# Substitutions in a nanobody against a PepSY domain-containing protein

The target is a PepSY domain-containing protein from Mesorhizobium sp. YM1C-6-2.

Target sequence: MTANPAPAQNFCAARAEMVKSLADKFKENPTAVGQIDGSAVIEVFVSEKGSWTILATDTNGQSCVVSAGEGFEFNVAALGEGA

Starting nanobody, numbered sequentially rather than by an antibody scheme: QVQLQESGGGLVMTGGSLRLSCAVSGRTSRLAALAWFRQAPGKEREFVSGMNLLLDRTYSADSVKDRFTISRDKTKNTVYLQMNSLKPEDTAVYYCAALALKTAMSIRRAEDYDYWGQGTQVTVSS

Here is the predicted structure of the unmutated complex.
């Protein structure tokens, strides 16, 4: 429902296509997922060299690049797993 | 740093053809797009044709889409603009530009592009 969707849509595609492109072109694979208000998800893709890309995927399965960068690092967090 | 060097400009007659080249070097692994823009005297720089490197899709301005074709030689890291059926209105300095993968990108907006070549003059005579 944006007034000018065309420029942003240049880096949007079906999720499967985006995932394949990130894996093939940047060696970036899915690493984390978060939910946005119940209407969309974000996913973080990371390479072994630390490059990263964030996709937002809507309820129709269209994924768009939100941001990208280098130098990705995990912070170790306590997990709720039974040990 | 990314460096861009255009070549192939010159004088050509109306109806003729010309092929521009853009050699891309430097830190090229994280580029999202490569594109051609042009600027005629007294006019603002305008989008001509571009390539989405993430999705391997191409785009052209309506005024040129049946006459100009963007292509890429992946082995040479070179982008081309094949210009056919040239018109005097196509006379301009043609710039190659590169867009880094980042927040808020648009292939058609010159303001979003991070790296620019020096340009090559194309002149179409009657």
């Amino acid at each position: 429902m944006t007034a000018n969707p065309a420029p942003a849509q240049n880096f949007c595609a079906a999720r499967a296509e985006m995932v394949k492109s990130l894996a093939d072109k940047f060696k970036e694979n899915p690493t984390a997922v978060g939910q946005i208000d119940g209407s969309a998800v974000i996913e973080v893709f990371v390479s072994e060299k630390g490059s990263w890309t964030i996709l937002a995927t809507d309820t129709n399965g269209q994924s768009c690049v939100v941001s990208a960068g280098e130098g990705f690092e995990f912070n170790v967090a306590a997990l709720g797993e039974g040990a | 740093q990314v460096q861009l060097q255009e070549s192939g400009g010159g004088l050509v007659m109306t109806g003729g053809s010309l092929r521009l080249s853009c050699a891309v070097s430097g830190r090229t692994s994280r580029l999202a797009a490569l594109a051609w823009f042009r600027q005629a005297p007294g006019k603002e720089r305008e989008f001509v044709s571009g390539m989405n490197l993430l999705l391997d899709r191409t785009y052209s301005a309506d005024s040129v889409k049946d006459r100009f074709t963007i292509s890429r030689d992946k082995t040479k890291n070179t982008v081309y603009l094949q210009m056919n059926s040239l018109k005097p209105e196509d006379t301009a300095v043609y710039y190659c530009a590169a867009l880094a993968l980042k927040t808020a990108m648009s292939i058609r907006r010159a303001e979003d592009y991070d790296y620019w070549g020096q340009g090559t003059q194309v002149t179409v005579s009657s």

All structures and substitution effects described here are computed predictions, not measurements.

## L55H

L55H, in CDR2, is predicted to weaken binding relative to the starting design, our first template. The leucine packs against target A13, E17 and M18. Histidine keeps E17 and hydrogen-bonds to the backbone of target C12, but gives up A13 and M18. Although binder A33 also picks up target F11, the new contacts apparently do not make up for the lost nonpolar packing.

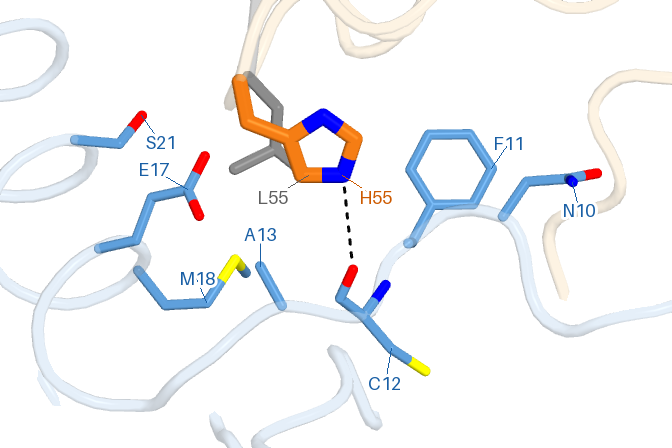
L55H near target C12, A13, E17 and M18, with the old side chain in gray, the new one in orange and target residues in blue. The close-ups each come from a single predicted structure, whose polar contacts are dashed; a bond that most other predictions lack is treated as absent in the text.

## L101S

The CDR3 candidate L101S has a predicted affinity similar to the template's. Leucine rests on target F26 and A68, whereas serine finds no stable partner. Binder L99 also leaves target F11, and binder T103 loses its hydrogen bond to target S67. Meanwhile, binder R30 and L54 gain packing on target F26 and L22, respectively, which may offset the losses.

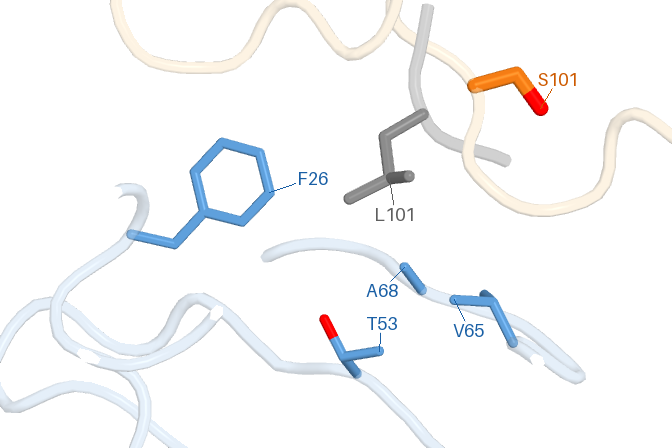
L101S with target F26, T53, V65 and A68.

## T103P

Modelled binding remains comparable after T103P, also in CDR3. Threonine hydrogen-bonds to target S67, while proline, which has no hydroxyl, simply packs against that residue. This hydrogen bond therefore seems dispensable. The starting design remains the template.

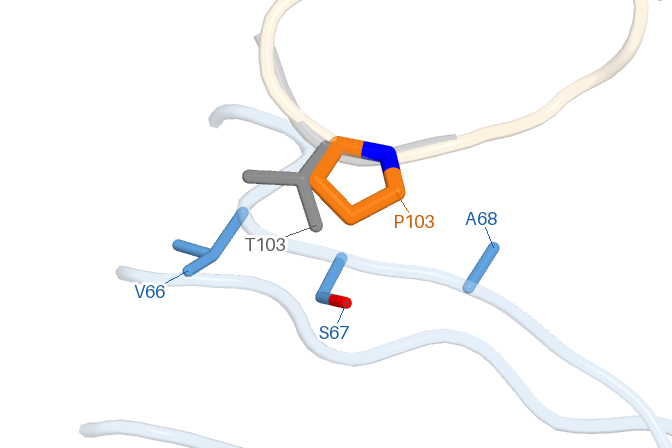
T103P beside target V66, S67 and A68.

## M105Q

M105Q, further along CDR3, is predicted to enhance affinity. Methionine packs against target F11 and V65. Glutamine keeps F11, lets go of V65 and forms a backbone-to-backbone hydrogen bond with target N10. Because this bond uses the main chain, any benefit probably comes from how the loop sits rather than from the side-chain amide directly.

Elsewhere, binder R30 gains target F26, binder L54 gains target L22 and K25, and binder T103 loses its bond to target S67. M105Q is carried forward in the new template.

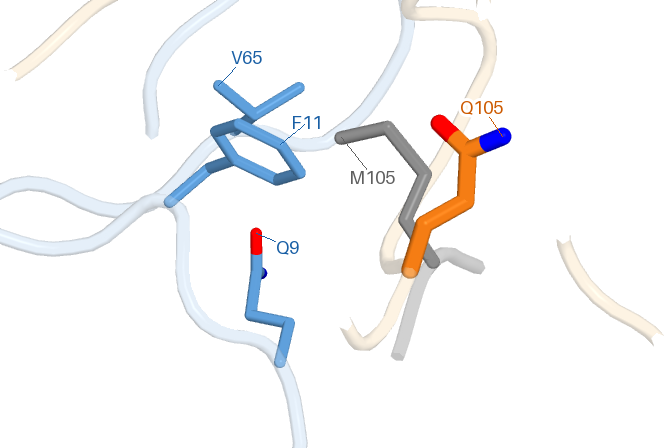
M105Q with target Q9, F11 and V65.

## N52Y

With N52Y in CDR2, predicted association is strongly disfavored relative to the template. Asparagine hydrogen-bonds to the backbone of target N10 and packs against target F11. The tyrosine candidate cannot be placed reliably on the target, so its contacts are unknown. A reasonable inference is that this site suits a compact polar group and has no room for a much larger one.

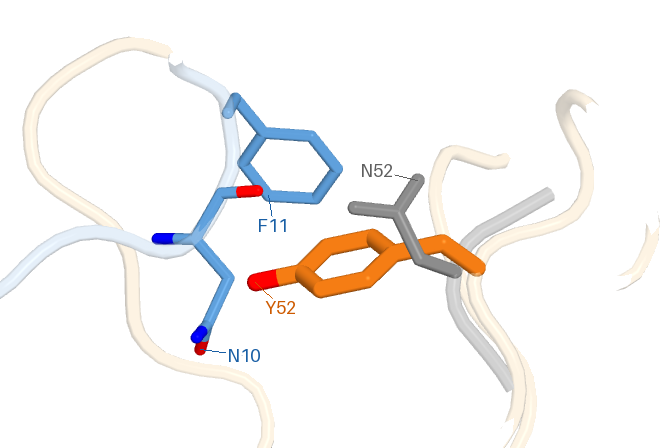
N52Y laid onto the template's pose, beside target N10 and F11.

## I107L

The CDR3 substitution I107L is computed to weaken binding. Both isomers pack against target N10 and F11, but only isoleucine makes a backbone hydrogen bond to N10. Binder Q105 and Y59 also lose their contacts with N10, and a bond to the backbone of target V66 passes from binder T103 to A104. Isoleucine branches close to the main chain, which may help hold the loop in place.

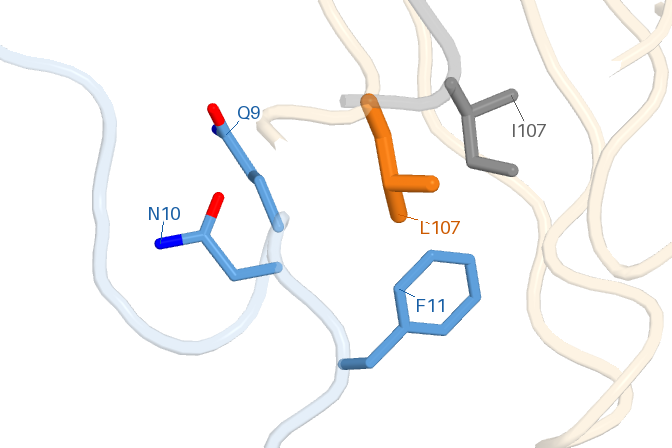
I107L with target Q9, N10 and F11.

## R30L

R30L, in CDR1, is expected to weaken binding. Arginine packs against target F26 and S51 and forms a salt bridge with target E28. Leucine contacts target F26 and E70, but cannot pair with either glutamate's charge, a likely cost on this acidic patch. The model also loses binder Y59's packing on target N10 and the hydrogen bonds from binder T103 and Q105 to target V66 and N10.

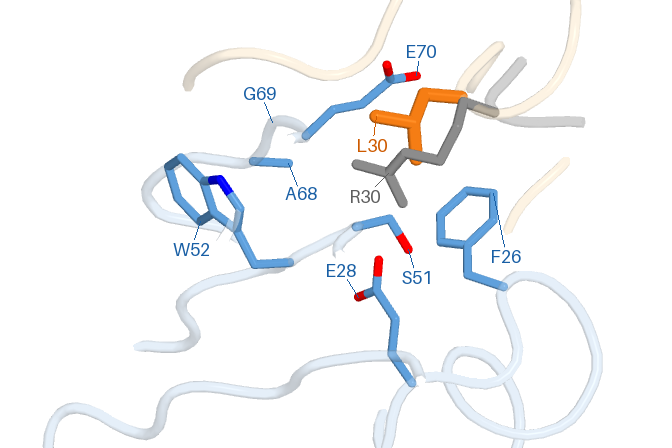
R30L among target F26, E28, S51 and E70.

## L31F

The neighboring CDR1 candidate, L31F, has lower predicted affinity than the template. Leucine and phenylalanine both only graze target F26, so direct contacts do not explain the result. The effect may be indirect: binder R30 gains a bond to the backbone of target G69, while binder L54 leaves target K25, and binder T103 and Q105 lose their bonds to target V66 and N10.

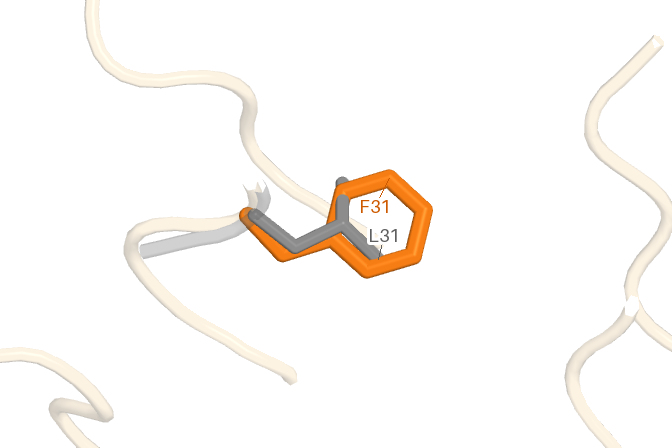
L31F, with no target residue close enough to be drawn.

## T103G

Modelled binding improves after T103G in CDR3. In the current template, threonine hydrogen-bonds to the backbone of target V66. Glycine merely brushes target Q9, F11, V65, V66 and S67. Binder R30 gains packing on target E70, and binder K102 loses a backbone bond to target S67.

These contacts do not readily explain the gain. As with proline earlier, the hydroxyl appears unnecessary, and glycine's small size or flexibility may let the loop settle better. The template now carries M105Q+T103G.

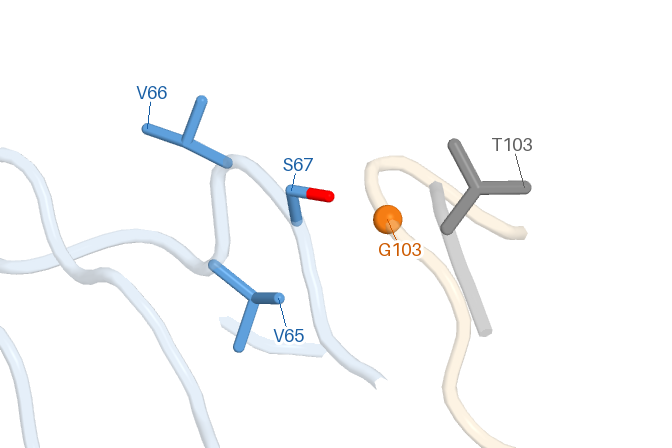
T103G beside target V65, V66 and S67.

## S106N

S106N, in CDR3, is predicted to be neutral for affinity. Serine packs against target A8 and hydrogen-bonds to both its backbone and target N10. Asparagine keeps only the packing. The two bonds seem to contribute little, a reminder that polar groups can often be satisfied about as well by water as by a partner protein.

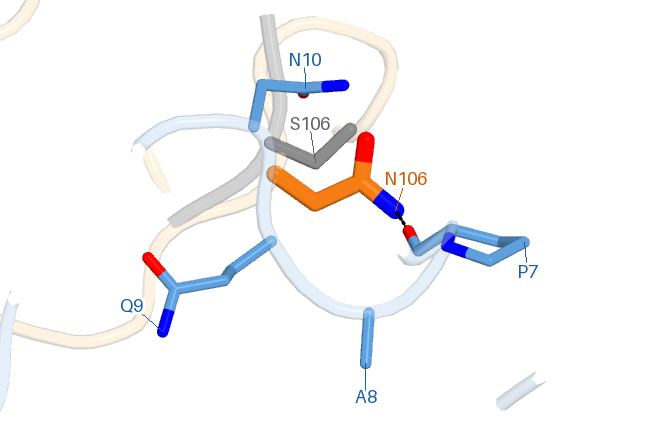
S106N along target P7, A8, Q9 and N10.

## L54D

For the binder carrying L54D in CDR2, predicted association is much less favorable than for the template. Leucine nestles among target F11, S21, L22 and K25, and its backbone hydrogen-bonds to S21. Aspartate yields no dependable model of the complex. Despite the nearby lysine, this pocket is largely nonpolar, so the likely problem is exchanging hydrophobic packing for a charge that is costly to bury.

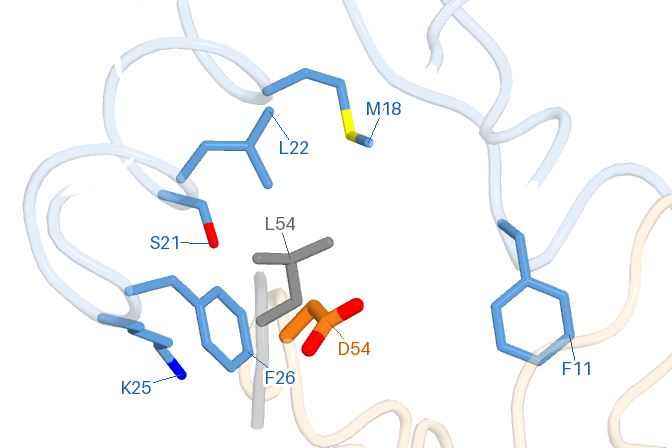
L54D with target F11, S21, L22, K25 and F26.

## R108T

R108T, in CDR3, is computed to leave binding about the same. Arginine only skims target N10, and threonine has similarly faint contact with target P7 and N10. The position appears peripheral. Binder R27 loses its salt bridge with target E70 and binder L54 loses its packing on target L22, both without evident cost.

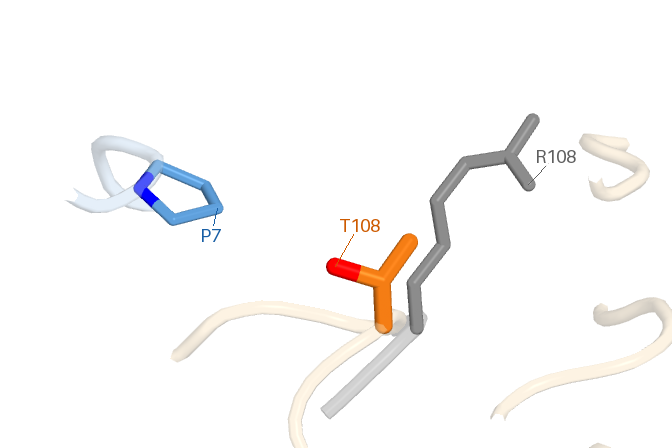
R108T near target P7.

## R108L

R108L is likewise expected to leave binding essentially unchanged. Arginine's light touch on target N10 gives way to a leucine with no consistent contact, and binder L54 again leaves target L22. Charged, polar and nonpolar side chains all fare alike here, suggesting that the target asks little of this position. The template keeps R108.

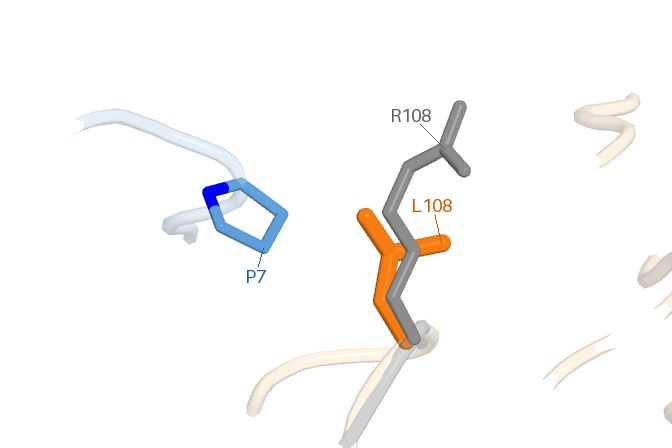
R108L near target P7.

## Y59L

The CDR2 candidate Y59L has a predicted affinity close to the template's. Tyrosine packs against target N10 in the starting design, but by now only grazes it, as does leucine. The aromatic ring thus seems to add little. Once more, the contacts of binder R27 with target E70 and binder L54 with target L22 disappear without a clear penalty.

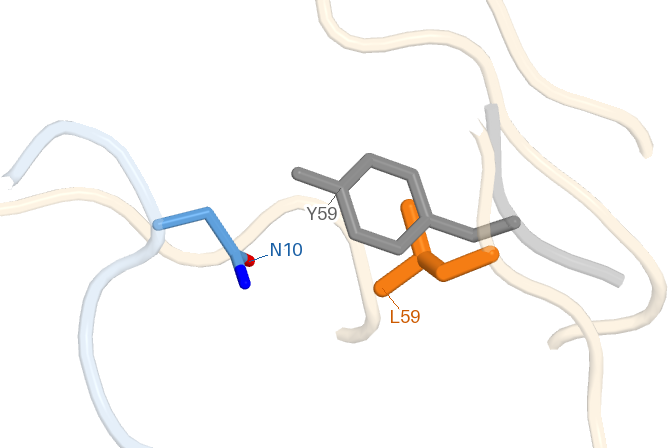
Y59L beside target N10.

## Q105G

Modelled binding deteriorates sharply after Q105G in CDR3. Glutamine packs against target F11 and shares a backbone hydrogen bond with target N10. Glycine keeps neither, making only glancing contact with target A8 through F11. Binder R30 gains a bond to the backbone of target G69, but binder R27 loses target E70 and binder L54 loses target L22 and K25.

Methionine and glutamine both offer F11 a long side chain. Removing it probably costs packing and also loosens the backbone that meets N10.

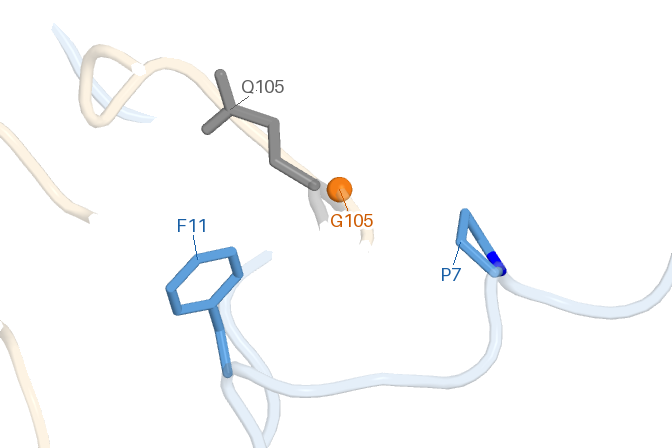
Q105G with target P7 and F11.

## I107Q

I107Q, in CDR3, is predicted to reduce affinity. Isoleucine's packing on target N10 and F11 dwindles to marginal contact, and its backbone bond to N10 disappears. Leucine loses that bond too, even while keeping the packing. Together, the two candidates suggest that isoleucine's shape matters here as well as its hydrophobicity.

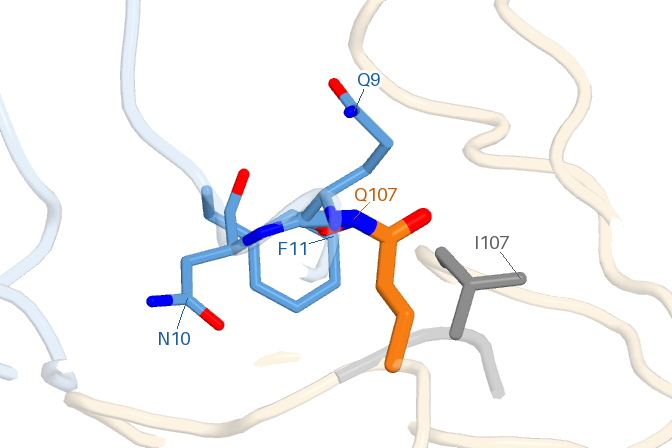
I107Q with target Q9, N10 and F11.

## L55R

With L55R in CDR2, predicted association is less favorable than for the template. Leucine packs against target A13, E17 and M18. Arginine keeps A13, bonds to the backbone of target C12 and forms a salt bridge with E17, but loses M18. Binder R57 loses its own bridge to E17, so the ion pair merely changes hands, and binder L54 leaves target S21 and L22 without side-chain packing.

Like histidine, arginine trades M18 packing for polar contact, apparently a poor exchange at this site.

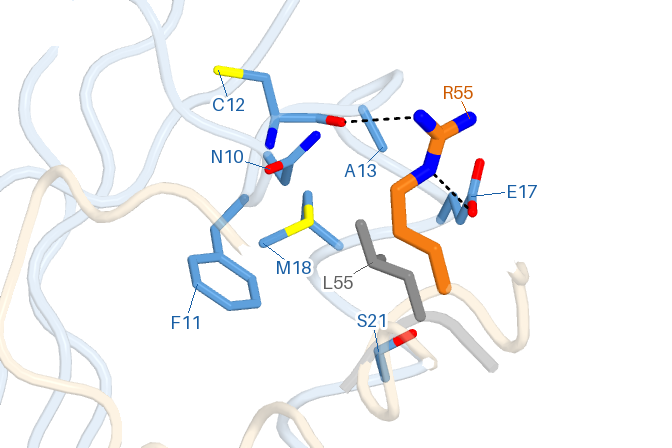
L55R near target C12, A13, E17 and M18.

## N52K

The CDR2 substitution N52K is computed to weaken binding greatly. Asparagine bonds to the backbone of target N10 and rests against target F11, whereas the lysine candidate has no trustworthy placement on the target. Lysine and tyrosine differ in chemistry but are both longer than asparagine, which supports the idea of a tight site needing a short polar side chain.

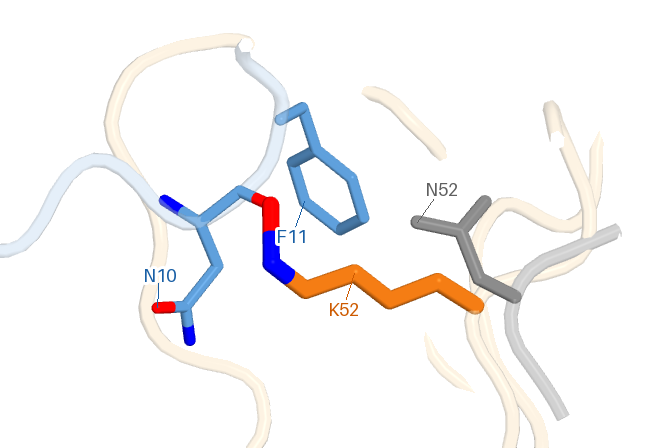
N52K beside target N10 and F11.

## The final design: M105Q+T103G

The best design overall carries M105Q+T103G. It is predicted to bind far better than the starting nanobody, although its modelled interface is only moderately confident.

Final sequence: QVQLQESGGGLVMTGGSLRLSCAVSGRTSRLAALAWFRQAPGKEREFVSGMNLLLDRTYSADSVKDRFTISRDKTKNTVYLQMNSLKPEDTAVYYCAALALKGAQSIRRAEDYDYWGQGTQVTVSS

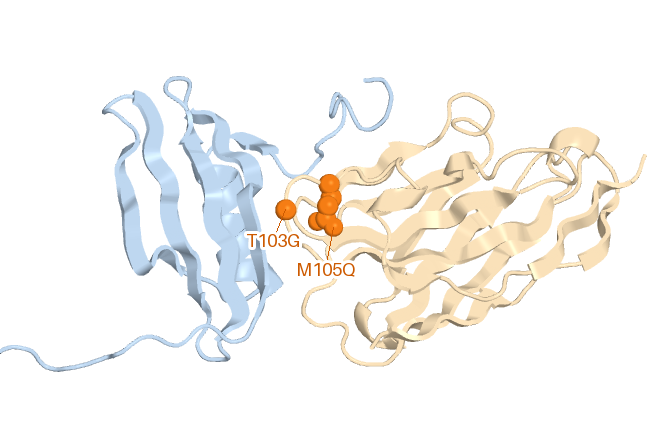
The whole final complex, with the target in pale blue, the binder in pale orange and the side chains that differ from the start as orange spheres.

## What this target wants from a binder

The predictions favor an interface centered on target N10 and F11. Binder N52, Q105 and I107 each hydrogen-bond with N10 and pack against F11. Among the residues tried, the best are compact, polar asparagine at 52, glutamine at 105 and branched isoleucine at 107. Longer side chains at 52 and glycine at 105 are strongly disfavored.

Against the target's helical surface, the models favor leucine at binder positions 54 and 55, covering target F11, S21, L22 and K25 on one side and A13, E17 and M18 on the other. Aspartate at 54 and histidine or arginine at 55 are best avoided. In CDR1, they favor arginine at 30, paired with target E28, and leucine over phenylalanine at 31. Binder D56 and R57 form salt bridges with target K25 and E17, but neither position is tested by substitution.

At binder position 103, the predictions favor glycine over threonine, while positions 59, 101, 106 and 108 tolerate the changes tried. Overall, they favor preserving nonpolar packing and the backbone hydrogen bonds around target N10 over adding polar side-chain contacts at their expense.